Interface edits in a minibinder against a MerR family transcriptional regulator

The target is a DNA-binding transcriptional regulator of the MerR family from Actinomycetes, possibly represented here by a single domain. Its site combines helical surfaces with the N-terminus and a later loop, presenting nonpolar side chains interspersed with glutamates.

Target sequence: MQMLIGELAEYVGTSPRSLRHYEQQGLLSPERGANGYRVYDETDVIRAVNVKELFDAGLTSADVRQYLVAGCLDQPLMAAPRCSAELETVRQRLASVDELIGRLERTRERLVERSRGLEDELDVG

Starting binder, 66 residues: MNYSRRQRDLYLHWKNKKIIEELVKKGSDKEAEKVYKKLMKYLKGAGNTFLARLFEREYEEIMKKR

Predicted starting complex, target first:
Amino acid sequence: MQMLIGELAEYVGTSPRSLRHYEQQGLLSPERGANGYRVYDETDVIRAVNVKELFDAGLTSADVRQYLVAGCLDQPLMAAPRCSAELETVRQRLASVDELIGRLERTRERLVERSRGLEDELDVG
Amino acid sequence: MNYSRRQRDLYLHWKNKKIIEELVKKGSDKEAEKVYKKLMKYLKGAGNTFLARLFEREYEEIMKKR
């Protein structure tokens, strides 16, 4: 059975634009029908649902590509056995997020210091 | 781990399709039909018309090829 982009987007809970973005990122590879429209099959449904769930979990397109390369997207994420690449990918993303948090914390501290200095100079505080 | 309802329904669909394929391979067509009807009742009751239509077509293909 072949599905069109609107049907798939509605089921996945996303937009046709997002599905086109998944394709641009190499995460889906739908075929083209006789009149040039994208057509999706059962494998595409599984991949699209998995991709949406991983993005909702905070993974990036690069992280999801690591799932794809390791063969983790061709079965529902719930299927056993779990794909071995999942844990490493999530840990790498977590480390990146922790680094970003550290940078933001330092920026906030510098802005607090500057704000206090300005309050003192402007006597508003 | 907590999965979305879509992921859980998709997993049930995928798992039961495999069960049906194995039953048909063994010649157990009556058991395959029972599995099919049970999942279809669940999907329709849950309002998942997308997976219900997909599963119906997949079942027809499986039974045609046996």
């Amino acid at each position: 059975m072949q599905m069109l982009i609107g049907e798939l987007a509605e089921y996945v809970g996303t937009s046709p634009r997002s599905l086109r973005h998944y394709e641009q990122q190499g995460l889906l590879s739908p075929e083209r029908g006789a009149n040039g429209y994208r057509v999706y099959d059962e494998t595409d449904v599984i991949r699209a649902v998995n991709v949406k769930e991983l993005f909702d979990a905070g993974l990036t397109s690069a992280d999801v590509r690591q799932y794809l390369v390791a063969g983790c997207l061709d079965q529902p994420l719930m299927a056993a056995p779990r794909c071995s690449a999942e844990l490493e990918t999530v840990r790498q993303r977590l480390a990146s997020v922790d680094e970003l948090i550290g940078r933001l914390e330092r920026t906030r501290e510098r802005l607090v210091e500057r704000s206090r200095g300005l309050e003192d100079e402007l006597d508003v505080g | 781990m907590n999965y979305s309802r879509r992921q859980r329904d998709l997993y049930l669909h995928w798992k039961n399709k495999k069960i049906i394929e194995e039953l048909v391979k063994k010649g157990s067509d009556k058991e395959a039909e029972k599995v099919y009807k049970k999942l279809m009742k669940y999907l329709k009751g849950a309002g998942n018309t997308f997976l219900a239509r997909l599963f119906e077509r997949e079942y027809e293909e499986i039974m045609k090829k046996r």

Binder helix 1 and the loop before it lie against target Ile46, Val49, Asn50, Glu53 and Gln75 to Ala79. Binder helix 3 meets the target's N-terminal region, including its Tyr11, and also its Glu42 and Val45. All structures, and all gains, losses and neutral effects, are computational estimates rather than measurements. Edits always name binder positions, and the starting design is the first running best.

1. Under p.Arg57Met, predicted binding is unaffected. Methionine rests against target Met1 as the helix 3 arginine does, suggesting that this contact needs no positive charge. The edit is not kept.

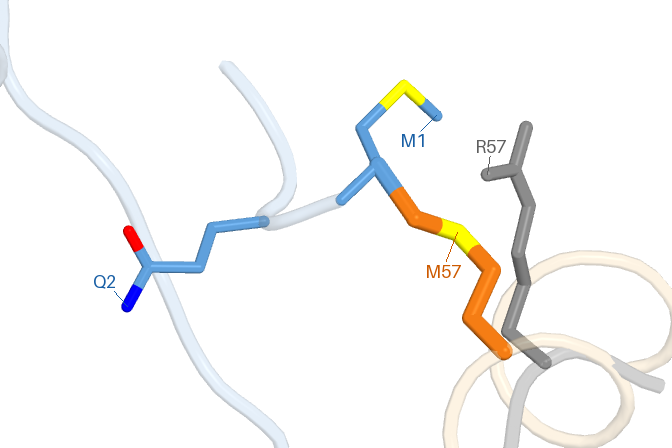
The p.Arg57Met edit with target Met1 and Gln2, showing the old side chain in gray, the new one in orange and target residues in blue. Only one of the repeated predictions is pictured each time, with dashes for its possible hydrogen bonds; the text goes by what most predictions agree on, which may be fewer bonds.

2. By the model's reckoning, the p.Leu10Phe/p.Glu58Asp variant binds about as well as the running best. In helix 1, phenylalanine retains leucine's contacts with target Ile46, Val49 and Pro76 and reaches target Tyr11. In helix 3, the shorter aspartate leaves the like-charged target Glu42 and only grazes target Met1. The edits may be individually neutral or may offset each other, and neither is retained.

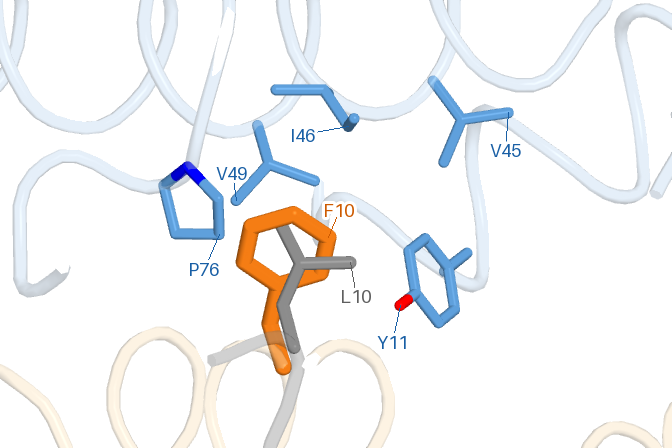
The p.Leu10Phe edit with target Tyr11, Val45, Ile46, Val49 and Pro76.

3. The overall prediction for p.Arg8Glu is unchanged binding. Both side chains lean from helix 1 onto target Met78, probably through their methylene groups, which would explain why charge reversal matters little. The binder keeps Arg8.

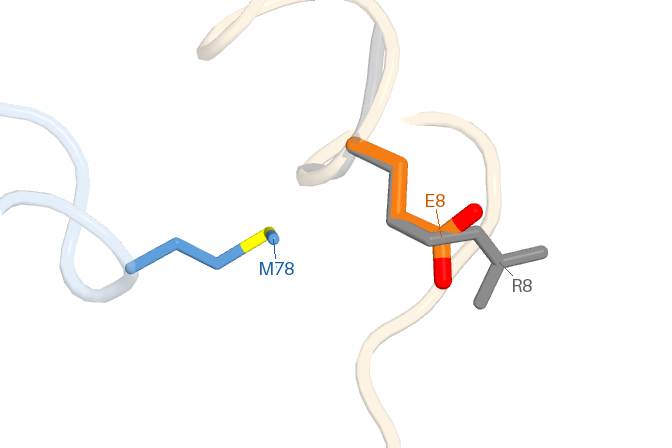
The p.Arg8Glu edit with target Met78.

4. When placed in the running best, p.Tyr3Phe leaves predicted binding where it was. This loop residue loses its hydrogen bond to target Arg82, while its ring stays against target Leu77 and Met78. The hydroxyl appears dispensable, and the edit is not adopted.

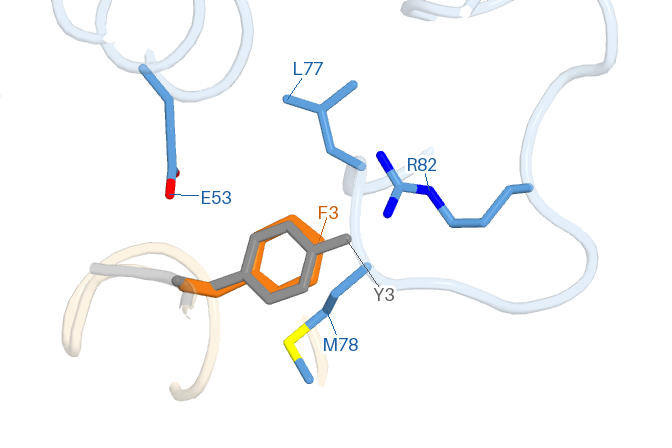
The p.Tyr3Phe edit with target Glu53, Leu77, Met78 and Arg82.

5. Under p.Glu61Lys, predicted binding is better. Neither side chain at this helix 3 position touches the target consistently, so direct contacts do not explain the gain. Elsewhere, binder His13 and Lys17 engage target Glu42, while binder Ser4 and Arg6 lose backbone-mediated hydrogen bonds. Replacing a negative charge with a positive one may suit the acidic target surface from a distance. The edit is carried forward.

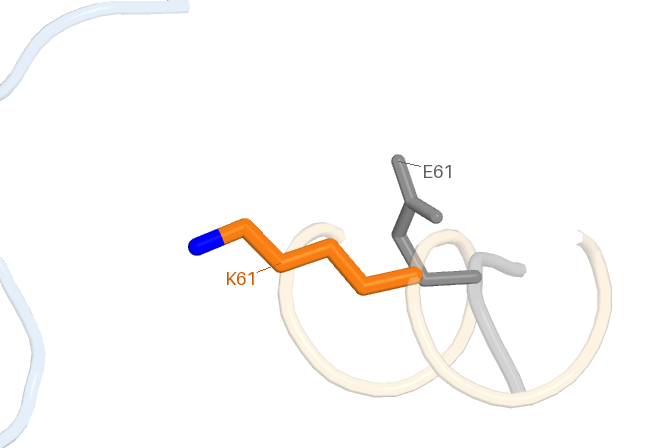
The p.Glu61Lys edit, with no target residue near enough to be drawn.

6. By the model's reckoning, the p.Leu51Phe variant is as good a binder as the running best. Leucine and phenylalanine both contact target Tyr11 from helix 3, and the aromatic ring finds no additional partner. Binder Leu51 stays.

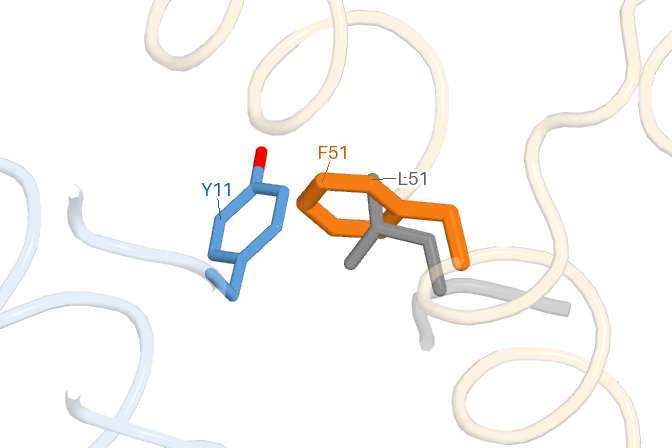
The p.Leu51Phe edit with target Tyr11.

7. The net prediction for p.His13Tyr is improved binding. Both helix 1 side chains lie against target Glu42 and hydrogen bond to it, so the kind of contact is unchanged. The longer tyrosine may present its donor to the carboxylate at a better distance or angle. Binder Ser4 also regains its backbone hydrogen bond to target Glu53. This variant becomes the running best.

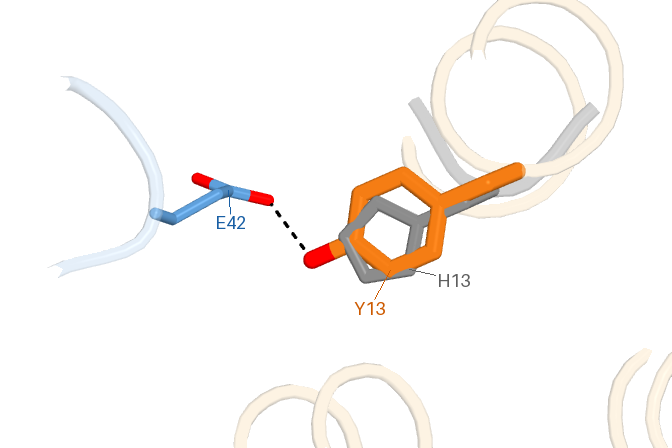
The p.His13Tyr edit with target Glu42.

8. Introduced into the running best, p.Arg57Gln leaves computed binding about the same. Glutamine preserves the contact with target Met1 and adds a hydrogen bond to its backbone. Together with the methionine result, this suggests that several long side chains serve equally well here. The edit is set aside.

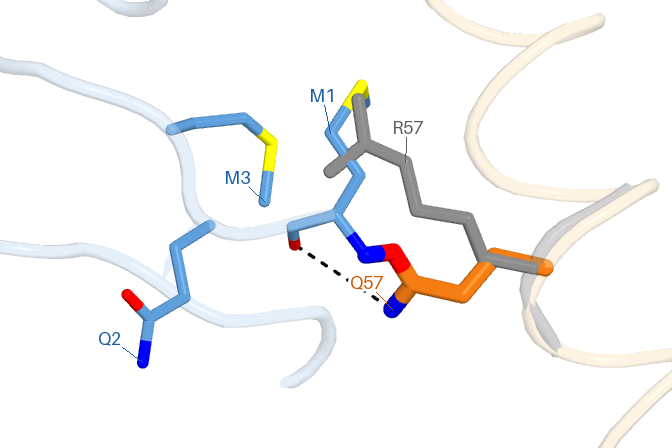
The p.Arg57Gln edit with target Met1, Gln2 and Met3.

9. Under p.Glu58Gln, modelled binding is unaffected. The amide stays against target Glu42 and removes a close pairing of negative charges, but binder Arg53 loses its salt bridge to target Glu7. Either the repulsion is mild or losses elsewhere cancel its relief. Binder Glu58 remains.

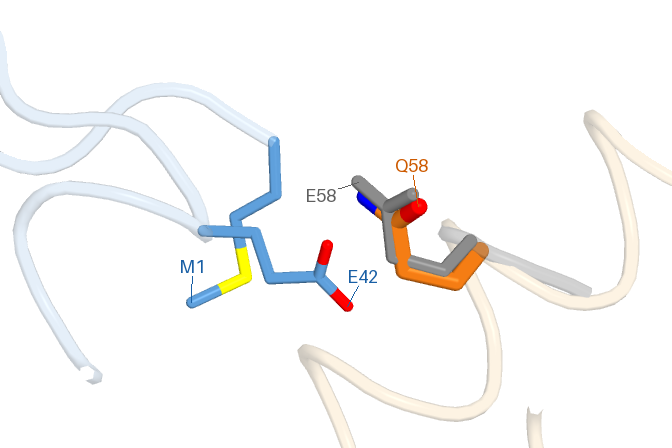
The p.Glu58Gln edit with target Met1 and Glu42.

10. By the model's reckoning, the p.Phe50Ile variant is a weaker binder than the running best. The helix 3 phenylalanine nestles among target Met3, Glu7, Leu8, Tyr11 and Val45. Isoleucine gives up target Leu8 and Val45 and touches target Glu10 instead. The smaller, branched side chain probably cannot fill this largely nonpolar recess as the ring does, and the edit is discarded.

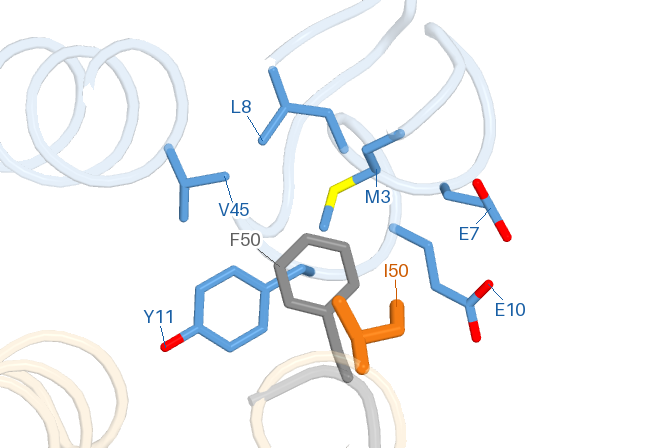
The p.Phe50Ile edit with target Met3, Glu7, Leu8, Glu10, Tyr11 and Val45.

11. The computed result for p.Arg6Pro/p.Arg8Gln is improved binding. Binder Arg6 contacts target Tyr11 and Val12 and hydrogen bonds to their backbone, whereas proline sits against target Tyr11 and bonds to it through its own backbone. Binder Gln8 only brushes target Met78, on which arginine rested. Proline may stabilize the start of helix 1, where its constrained backbone is usually well accommodated, but the variant does not separate the edits. Both are carried forward.

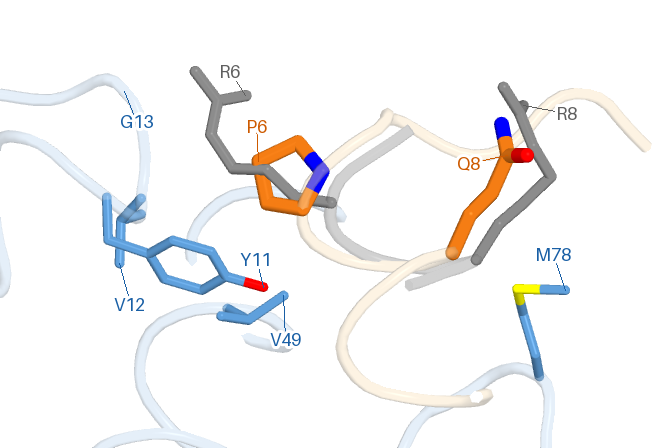
The p.Arg6Pro/p.Arg8Gln edits with target Tyr11, Val12, Gly13, Val49 and Met78.

12. When placed in the running best, p.Leu10Pro/p.Arg53Val shifts predicted binding sharply for the worse. The binder can no longer be placed reliably, so its new contacts are unknown. Beforehand, binder Leu10 covers target Ile46, Val49 and Pro76, while Arg53 of binder helix 3 touches target Met1 and forms a salt bridge with target Glu7. Proline within helix 1 could break its backbone hydrogen bonding, and valine cannot form the salt bridge. Either or both may be responsible, and neither is kept.

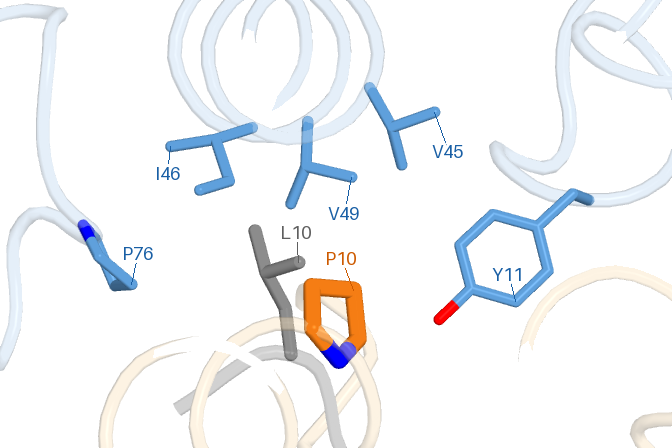
The p.Leu10Pro edit with target Tyr11, Val45, Ile46, Val49 and Pro76.

13. Under p.Glu58Leu, predicted binding is worse. Leucine scarcely reaches target Glu42, which glutamate contacts. Binder Leu54 also leaves that residue, and binder Arg57 loses a hydrogen bond to the backbone of target Met1. Since glutamine is tolerated here, as is aspartate in a paired edit, polarity may matter more than charge. The edit is dropped.

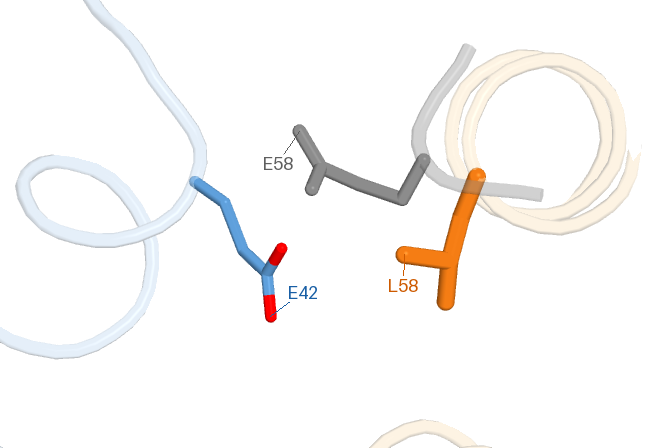
The p.Glu58Leu edit with target Glu42.

14. By the model's reckoning, p.Tyr3Phe, now in the updated background, again matches the running best. The hydrogen bond to target Arg82 disappears, while the ring keeps target Glu53 and Met78 and adds target Leu77. This supports the inference that the hydroxyl contributes little. Binder Tyr3 stays.

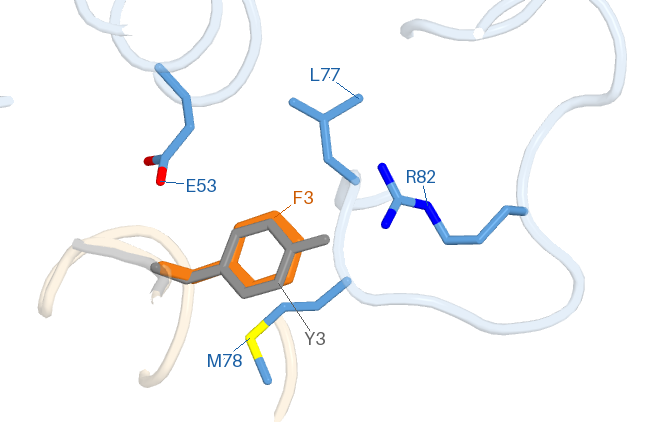
The p.Tyr3Phe edit with target Glu53, Leu77, Met78 and Arg82.

15. The overall prediction for p.Leu10Trp is unaffected binding. Tryptophan keeps target Ile46 and Pro76, trades target Val49 for Val45, and both touches and hydrogen bonds to target Tyr11. Binder Pro6 meanwhile loses its hold on that tyrosine, so the larger ring seems to redistribute contacts without net benefit. The edit is not retained.

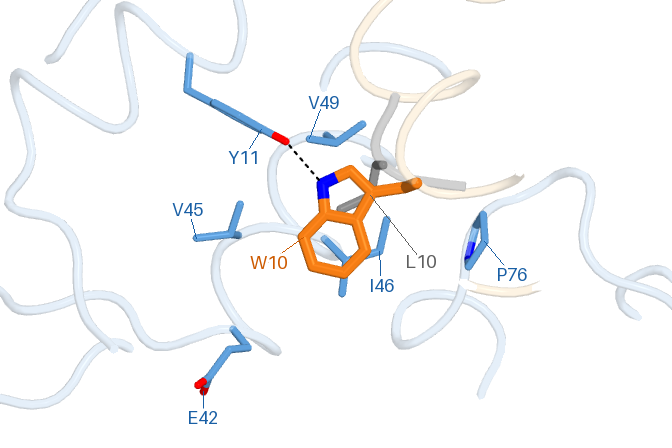
The p.Leu10Trp edit with target Tyr11, Glu42, Val45, Ile46, Val49 and Pro76.

16. Introduced into the running best, p.Pro6Arg/p.Gln7Met leaves modelled binding where it was. Arginine restores hydrogen bonds to the backbone of target Tyr11 and Val12 but approaches the like-charged target Lys52. Beside it in helix 1, methionine forfeits glutamine's hydrogen bonds to target Asn50 and the backbone of target Leu77 and Met78, while staying against those residues and reaching target Pro76. Gains and losses may balance, and neither edit is kept.

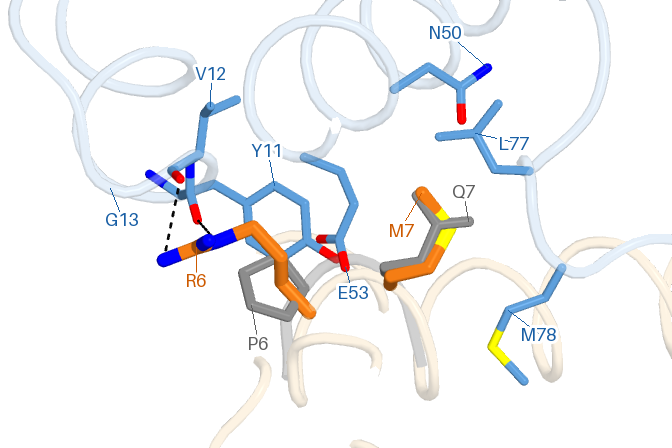
The p.Pro6Arg/p.Gln7Met edits with target Tyr11, Val12, Asn50, Glu53, Leu77 and Met78.

17. Under p.Ser4Val/p.Leu51Val, predicted binding is worse. Binder Ser4 hydrogen bonds to target Glu53 through both side chain and backbone, whereas valine makes no lasting contact. Its loop neighbor Tyr3 moves from target Glu53, Met78 and Arg82 to target Glu10 and Tyr11. Binder Val51 still touches target Tyr11, as leucine does. Loss of the loop's anchor is a plausible cause, although the smaller side chain at position 51 may contribute. Both edits are discarded.

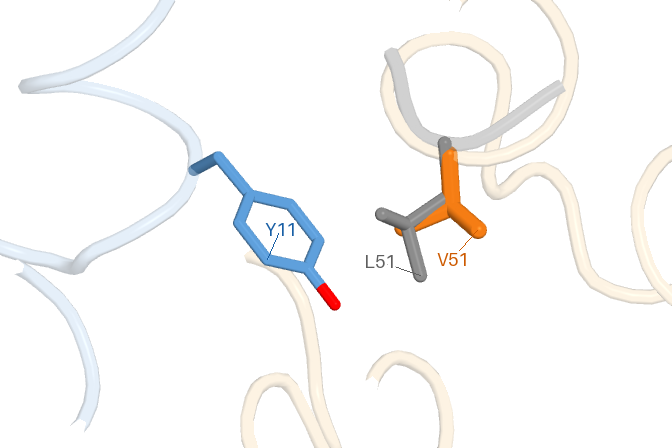
The p.Leu51Val edit with target Tyr11.

The best design overall carries p.Arg6Pro/p.Arg8Gln/p.His13Tyr/p.Glu61Lys. It is predicted to bind far better than the starting design, and its interface is modelled with confidence.

Final binder sequence: MNYSRPQQDLYLYWKNKKIIEELVKKGSDKEAEKVYKKLMKYLKGAGNTFLARLFEREYEKIMKKR

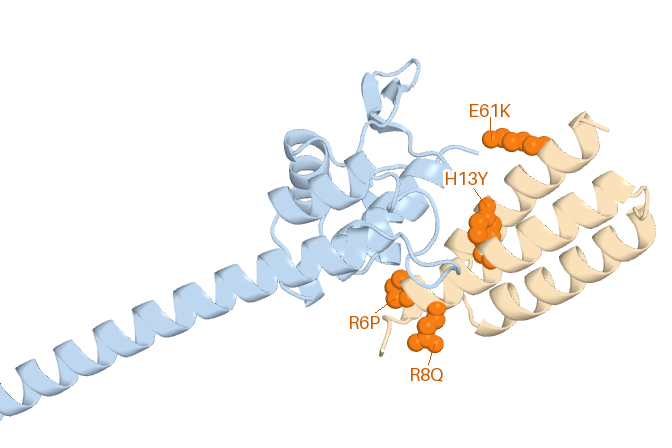
The whole final complex, with the target in pale blue, the binder in pale orange and side chains that differ from the start as orange spheres.

Against this target, the predictions favor a nonpolar core bordered by hydrogen bonds and salt bridges to the target's glutamates. Binder position 50 prefers phenylalanine to isoleucine, apparently to reach target Leu8 and Val45. Position 10 accommodates leucine or a large aromatic residue over target Ile46 and Pro76, and position 51 accepts leucine or phenylalanine. Binder Tyr11, Trp14 and Leu54 extend this core, although they are never varied.

At the border, the favored design places binder Tyr13 and Lys17 at target Glu42, binder Ser4 at target Glu53, binder Arg53 at target Glu7 and binder Gln7 at target Asn50. Of these, only tyrosine at position 13 is tested in isolation. The predictions also favor lysine over glutamate at binder position 61, and binder Pro6 with Gln8 as a pair, while positions 3, 8 and 57 tolerate the replacements tried. They argue against leucine in place of a polar residue at position 58, against valines at both 4 and 51, and most strongly against proline at 10 combined with valine at 53.